The surface this binder covers is made of strands and loops near the two ends of the target chain, along with the edges of nearby helices. The target is a metallo-beta-lactamase domain-containing protein from Propionibacteriaceae, and the binder is a helical minibinder of 64 residues.

Target sequence: MLIQPITVSPWQSNCYLVRASEGAREVLIVDPGVTATEPVAAAIDDEGLTPVALFATHGHYDHIGDAHALAARFDIPLYLADDDQHLVTRPGDGLGPHGTAIVEQITGSADAPPVADLRGYGSPVEVAGLTVTPFAAPGHTLGSTLLSVTDGDVTVVFTGDVLFNGTIGRTDLPGGSMNQMRATLASIVEEFPPDSPLLPGHGQPTTLGNEIASNPYLQPNTL

Starting binder: LRELFTGWMSVNEMIAAILRYLGIPIAIKNRGDPEKVREIFKLIGLTPEQSDEVMREVDAELAR

This is the structural model for those sequences.
Amino acid sequence: MLIQPITVSPWQSNCYLVRASEGAREVLIVDPGVTATEPVAAAIDDEGLTPVALFATHGHYDHIGDAHALAARFDIPLYLADDDQHLVTRPGDGLGPHGTAIVEQITGSADAPPVADLRGYGSPVEVAGLTVTPFAAPGHTLGSTLLSVTDGDVTVVFTGDVLFNGTIGRTDLPGGSMNQMRATLASIVEEFPPDSPLLPGHGQPTTLGNEIASNPYLQPNTL
Amino acid sequence: LRELFTGWMSVNEMIAAILRYLGIPIAIKNRGDPEKVREIFKLIGLTPEQSDEVMREVDAELAR
Repeated sequence: MLIQPITVSPWQSNCYLVRASEGAREVLIVDPGVTATEPVAAAIDDEGLTPVALFATHGHYDHIGDAHALAARFDIPLYLADDDQHLVTRPGDGLGPHGTAIVEQITGSADAPPVADLRGYGSPVEVAGLTVTPFAAPGHTLGSTLLSVTDGDVTVVFTGDVLFNGTIGRTDLPGGSMNQMRATLASIVEEFPPDSPLLPGHGQPTTLGNEIASNPYLQPNTL
Repeated sequence: LRELFTGWMSVNEMIAAILRYLGIPIAIKNRGDPEKVREIFKLIGLTPEQSDEVMREVDAELAR
């Protein structure tokens, strides 16, 4: 499995390109945030790759803002949890009381175009020689989802804005809950091996074992 | 660690880079207690071989 991170948006969110091997032409796009269209399309065109699907960890603008443009350009679906799908056309609704003004300032429009093929998460998705397994992870948003991606040999976990290196996602925006976040974090510790690589929506990659050892929000007296 | 992700990277190369990046600061901070260092390395997912490699890199860095 090969991965290319691309930093996008004014919030320096992580977009990821994922393919099964060096010889694989099919690629997944994870978290196509605002400003992702040009750098993602350039990386795809440079190697003659074929995008096959967009996957979102959650519905915030810095993770889905260019999903409509990339979905239309490549004629591919977007996967996003049902509870966050309203944010596709209404990105400001996820960003608190000033969210619509922030979105309008960045793009000139408060609303975004729909995605023609918008799908929810359920069963694992087998595509591009990869298996994408969603894990519901509410707390940052209602529809926050971890994406466990495997090629049958190695597995990575895209954590979105749930778990970061050294911290967690905020829980005070619309659809956020610290009570749900605590339950989610406890389930993650039980569900994944400590050697699991974590690819977050912001900042540096880490392992679950490192976060269990040192993340303040994963200590037994904090959970 | 972001400097190491300048294009396409295999998951195995990425794991190795993450573990070295996490392990070196831990070893330097705790250089007076090598048993504590090895316990922490085990918790963050280093193998005994990876731990030995990180400790060799730290010893070389401190020898400068």

Every structure and binding effect described here is computed, and none is measured. Each variant is built on the best design so far, called the template, and compared with it. Mutations always refer to the binder.

The first variant is G7Q/V11F. Binder G7, in a loop, only grazes target I3, Q4 and P5. Binder V11, in helix 1, lies against target M1, I3, V154 and V156 and shares a backbone hydrogen bond with M1. Modelled with the target, this variant is seemingly a weaker binder. It has no reliable bound pose, so its new contacts are unknown. A phenyl ring may be too large for the valine's site, though losing the flexible glycine could also matter.

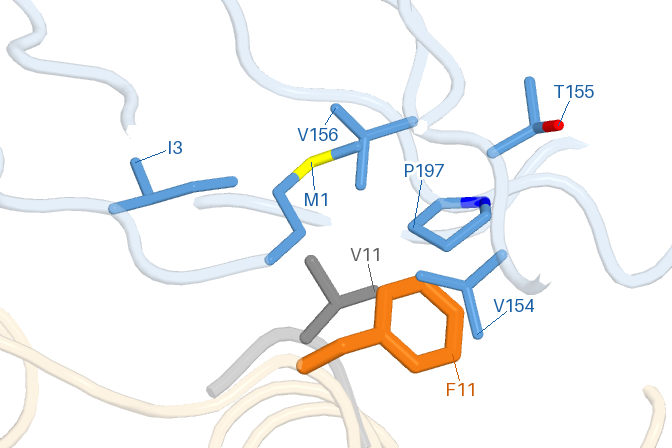
V11F among target M1, I3, V154 and V156, with the old side chain gray, the new one orange and target residues blue. Throughout, dashed lines are the polar contacts of just the one model drawn; only those that persist from model to model count as bonds in the text.

R2N/W8S changes two loop residues. Binder R2 skims target T7 and Q204, while W8 nestles among target L2, I3, Q4, L17, V18, R19 and L49 and hydrogen-bonds to Q4 and E47. Adding these mutations is expected to make binding weaker. The complex cannot be modelled with confidence. Serine offers little of an indole ring's surface, which makes W8S the likelier cause, although the pair is not separated.

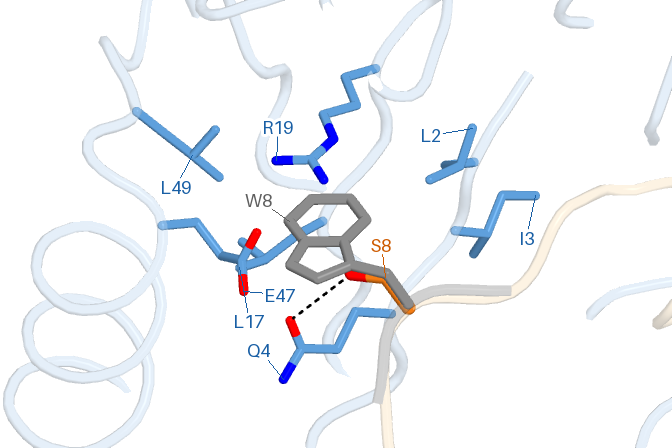
W8S beside target L2, I3, Q4, L17, R19, E47 and L49.

In M9E/P25K, the binder's loop residue M9 starts with a backbone hydrogen bond to target I3, and P25 in helix 1 has no lasting target contact. The pair is predicted to weaken binding, and no dependable pose emerges. Glutamate could in principle make the same backbone bond, so the contacts do not explain the loss.

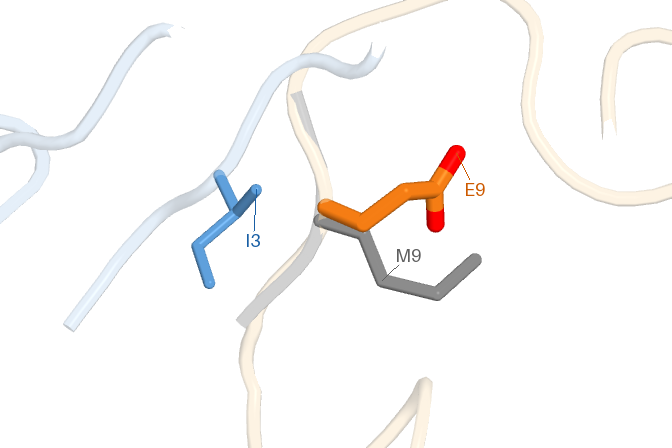
M9E next to target I3.

W8N/M9L replaces both the tryptophan lying across the target's early strands and the methionine whose backbone pairs with target I3. Predicted affinity after these mutations is reduced, and the binder's placement is uncertain. Asparagine can form hydrogen bonds but, like serine, lacks a broad ring. Both results suggest that position 8 needs that surface, though each includes a second mutation.

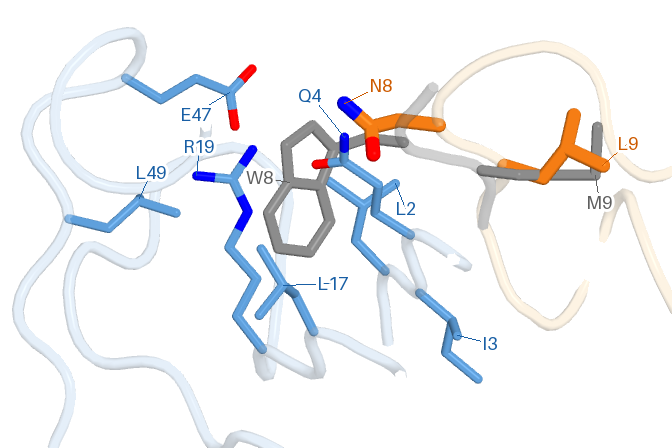
W8N/M9L with target L2, I3, Q4, L17, R19, E47 and L49.

N12F/L19F puts two aromatic rings on helix 1, where N12 lightly touches target V154 and L19 just reaches target T207. In the model, this variant appears to bind more weakly. It settles into no clear pose. One or both rings may fit poorly at the rim of the interface, where a light contact need not mean there is room to fill.

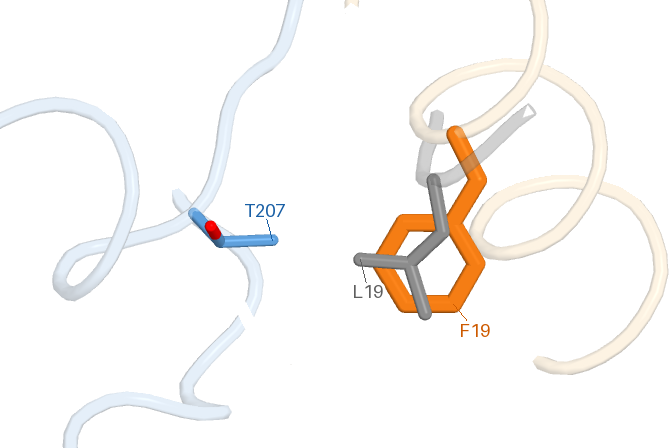
L19F near target T207.

S10D/I15V alters the loop serine just before helix 1, which brushes target M1 and L2, and a helix 1 isoleucine resting on target P197. The pair should, by prediction, make binding about the same. D10 stays in marginal contact with the same residues, and the shorter V15 still reaches the proline. The starting design remains the template.

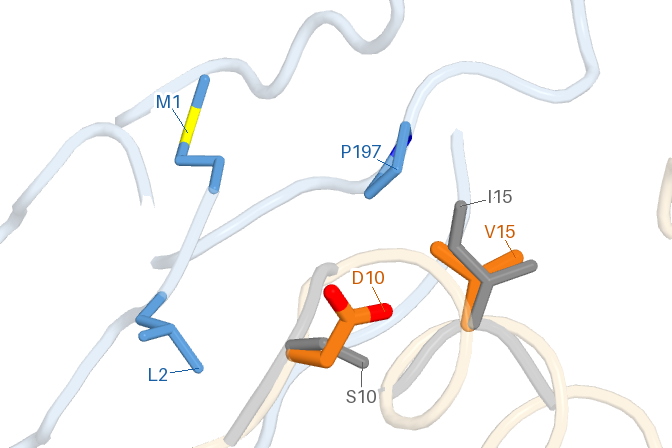
S10D/I15V with target M1, L2 and P197.

Next comes S10D alone, at the serine that brushes target M1 and L2. This mutation is predicted to strengthen binding, and it enters the template. The contacts stay faint and do not account for the gain. Aspartate just ahead of a helix can cap it and complement its dipole, so it may steady the binder. Comparison with the previous variant suggests that I15V cancels the benefit.

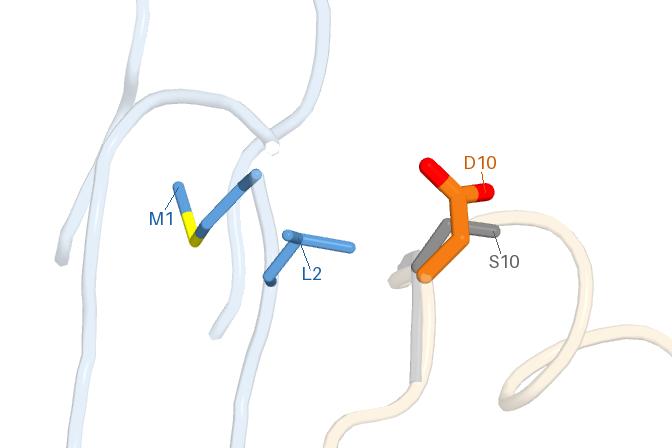
S10D beside target M1 and L2.

F5V/V11M shrinks a loop phenylalanine that leans on target P5 and P205, and lengthens the valine seated among target M1, I3, V154 and V156. Computed affinity after F5V/V11M is greatly reduced. No trustworthy pose is found. Aromatic rings stack well on prolines, so lost packing at position 5 is plausible, as is crowding at position 11.

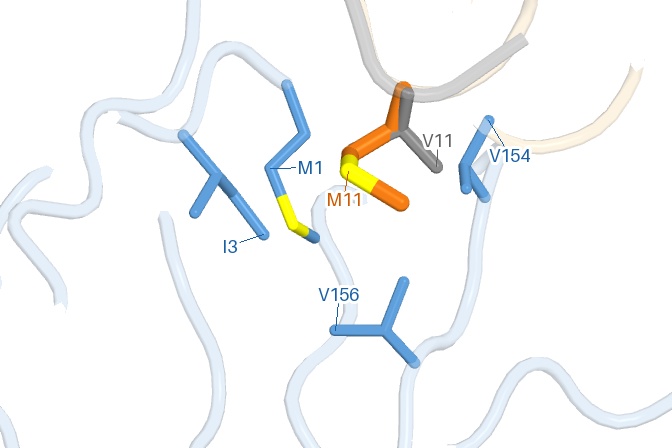
V11M among target M1, I3, V154 and V156.

M14Q changes a helix 1 methionine that sits against target L199. The modelled variant is seemingly a far weaker binder, with no well-defined pose. Here the effect belongs to a single mutation. Glutamine is close to methionine in length but ends in a polar amide, which probably gives up water beside the leucine without gaining a hydrogen-bond partner.

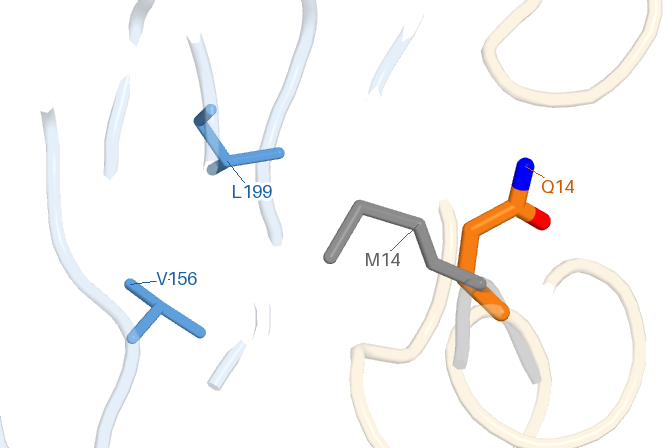
M14Q near target V156 and L199.

T6N/N12R pairs a change at loop residue T6, which has no stable target contact, with one at N12, on the fringe of target D153 and V154. Adding it is expected to make binding tighter, and both mutations are carried forward. R12 forms a salt bridge with target D153 and lies against V154, while N6 stays unengaged. Arginine's charged tip and aliphatic stem suit these neighbours, making it the likely contributor, although it is not tested alone.

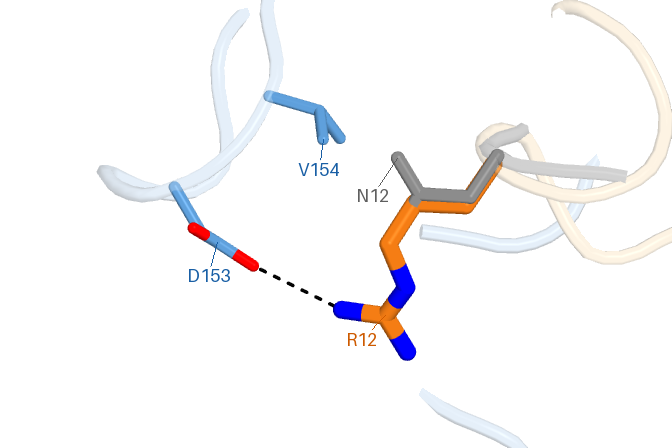
N12R with target D153 and V154.

I18V trims one carbon from a helix 1 residue that rests on target P205 and T206. The mutation is predicted to leave binding much as it is. Valine reaches the same residues, which suggests that the extra carbon adds little here. The template keeps I18.

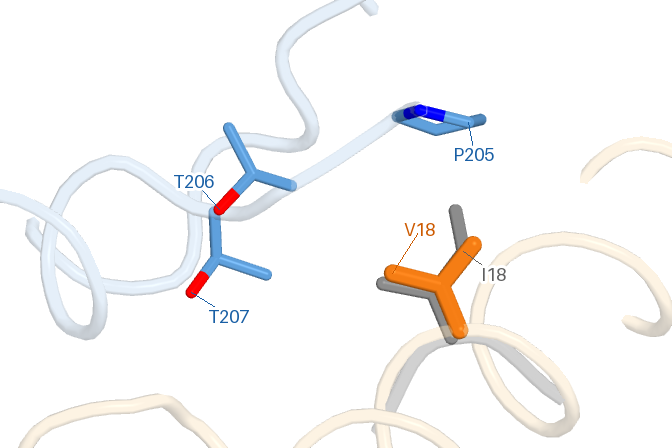
I18V beside target P205, T206 and T207.

R12D/L43F reverses the charge of the residue paired with target D153 and enlarges a helix 2 leucine that contacts target A213. Predicted affinity after this pair is reduced, so neither mutation is kept. D12 places a negative charge near target D153, while F43 meets target P194, G209 and I212. Trading a salt bridge for repulsion probably drives the loss, and it could mask any contribution from the new ring.

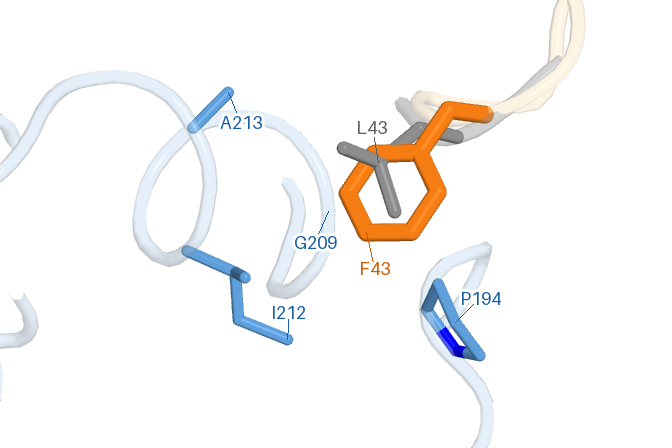
L43F with target P194, G209, I212 and A213.

F5I/V11Y returns to the phenylalanine on target P5 and P205 and the valine among target M1, I3, V154 and V156. Modelled in complex, the variant looks like a much weaker binder, and its pose is unresolved. Every larger residue tried at position 11 accompanies a loss, consistent with a tight site. The losses are largest when F5 is also replaced, hinting that its ring matters too.

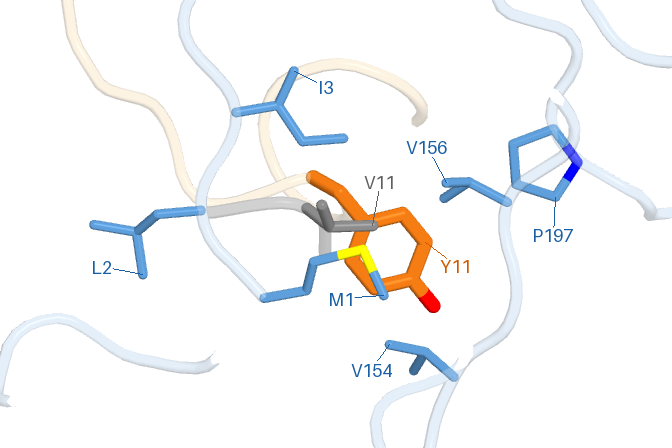
V11Y among target M1, I3, V154, V156 and P197.

F41L/L43F exchanges residue types within helix 2. Binder F41 makes no persistent target contact, and L43 touches target A213. The exchange is expected to tighten binding, and it becomes the template. F43 again lies against target P194, G209 and I212, a patch that plausibly suits a flat, nonpolar ring, while L41 stays out of the interface. This supports blaming R12D for the earlier loss, though F41L may share in the present gain.

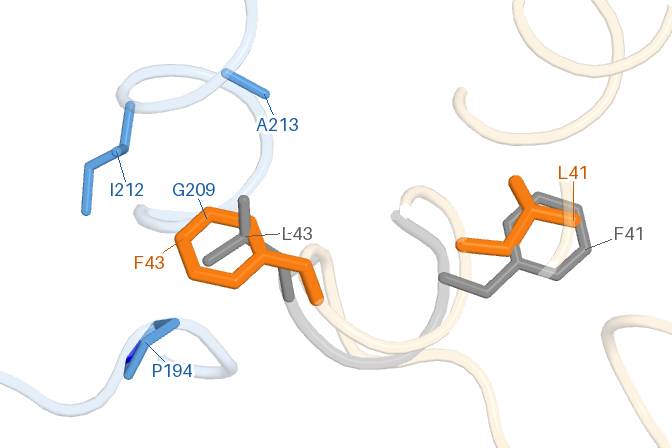
F41L/L43F with target P194, G209, I212 and A213.

L19Q makes a helix 1 leucine polar where it just reaches target T207. The mutation is computed to weaken binding and is dropped. Q19 has no sustained target contact. So faint a lost contact is a thin explanation, and leucine may also support the binder's own fold, a role that could be sensitive to the earlier L19F as well.

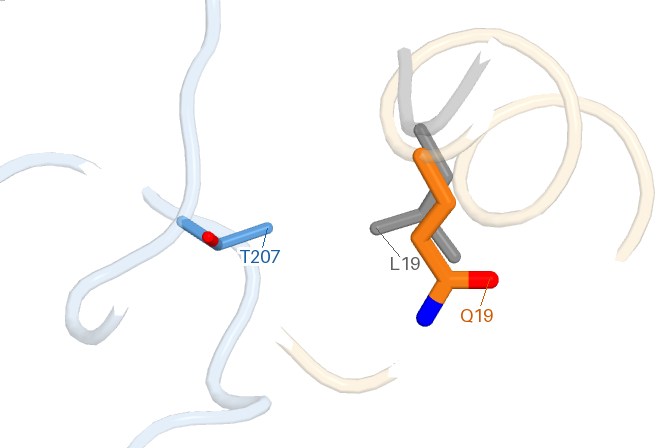
L19Q near target T207.

I18V is now applied to the template carrying F41L/L43F, where I18 still rests on target P205 and T206. Predicted affinity this time is improved, and V18 is kept. Its contact partners are unchanged and do not explain why the result differs. The altered helix 2 may shift how the binder sits, so a mutation that looks neutral in one background can merit retesting in another.

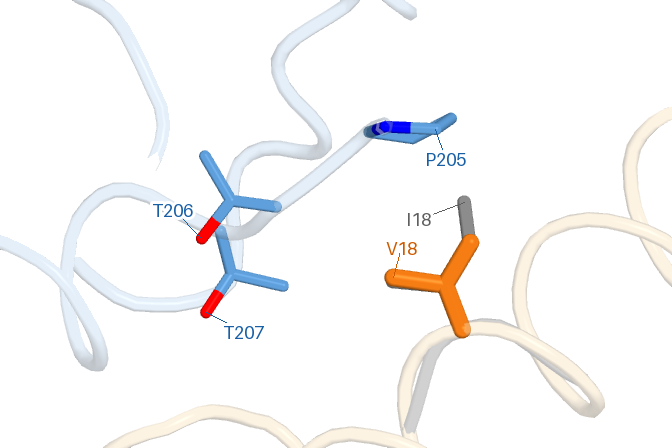
I18V against target P205, T206 and T207.

L62F lies in helix 3, where the leucine has no regular contact with the target. The modelled variant is seemingly no different as a binder. F62 also stays clear of the target, as fits a position remote from the interface, and the template retains L62.

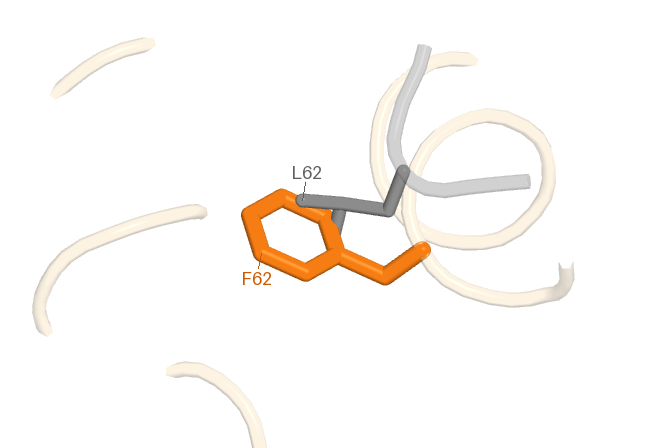
L62F, with no target residue close enough to draw.

L1M/A17E/N30Y changes the binder's first residue, which lies against target Q204, and two helix 1 residues without stable target contacts. Adding the three is expected to make binding tighter, and all are kept. None of the new side chains holds a contact with the target, so the contacts leave this gain unexplained. An effect on the binder's fold or overall charge is possible, but no one mutation can be credited.

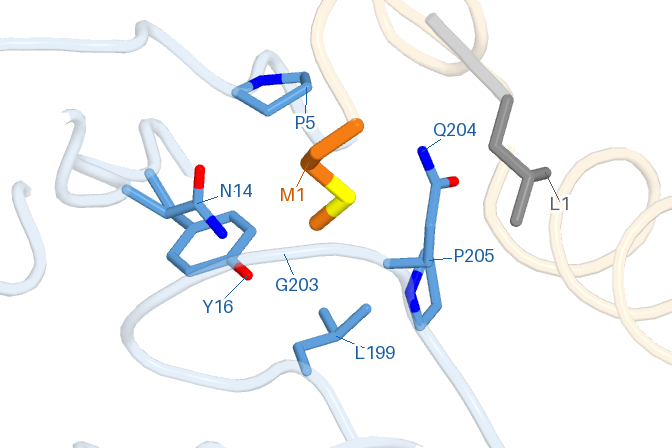
L1M near target P5, Q204 and P205, with the old binder laid onto the new pose.

That variant is the best design overall, and its predicted binding is far better than that of the start. It carries L1M/T6N/S10D/N12R/A17E/I18V/N30Y/F41L/L43F.

Final binder: MRELFNGWMDVREMIAEVLRYLGIPIAIKYRGDPEKVREILKFIGLTPEQSDEVMREVDAELAR

Its interface is modelled with confidence. In it, binder D10 rests against target L2, and binder Y21 hydrogen-bonds to the backbone of target P205.

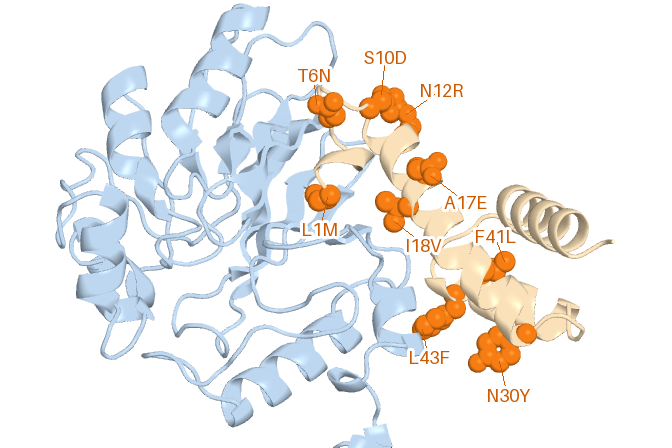
The whole final complex, with the target pale blue, the binder pale orange and side chains that differ from the start as orange spheres.

For this target, the predictions favor a binder that grips the early strands with a broad aromatic residue, W8, and pairs the backbones of positions 9 and 11 with target I3 and M1. Position 11 appears to need a compact nonpolar side chain such as valine. Along helix 1, they favor a hydrophobic face, with M14 on target L199, I15 on target P197, V18 on target P205 and T206, and L22 on target T206 and N210. Aspartate is preferred at binder position 10, and arginine at 12, opposite target D153. In helix 2, the favored design lays F43 over target P194, G209 and I212, while I44 contacts target G209 and N210 and makes a backbone hydrogen bond to T207.

The predictions argue most directly against polar glutamine at binder positions 14 and 19. With less certainty, because these mutations come in pairs, they also disfavor small polar residues at 8, bulky residues at 11, a negative charge at 12, shortening I15, and removing the ring of F5, even though that ring is not among the final design's steady contacts.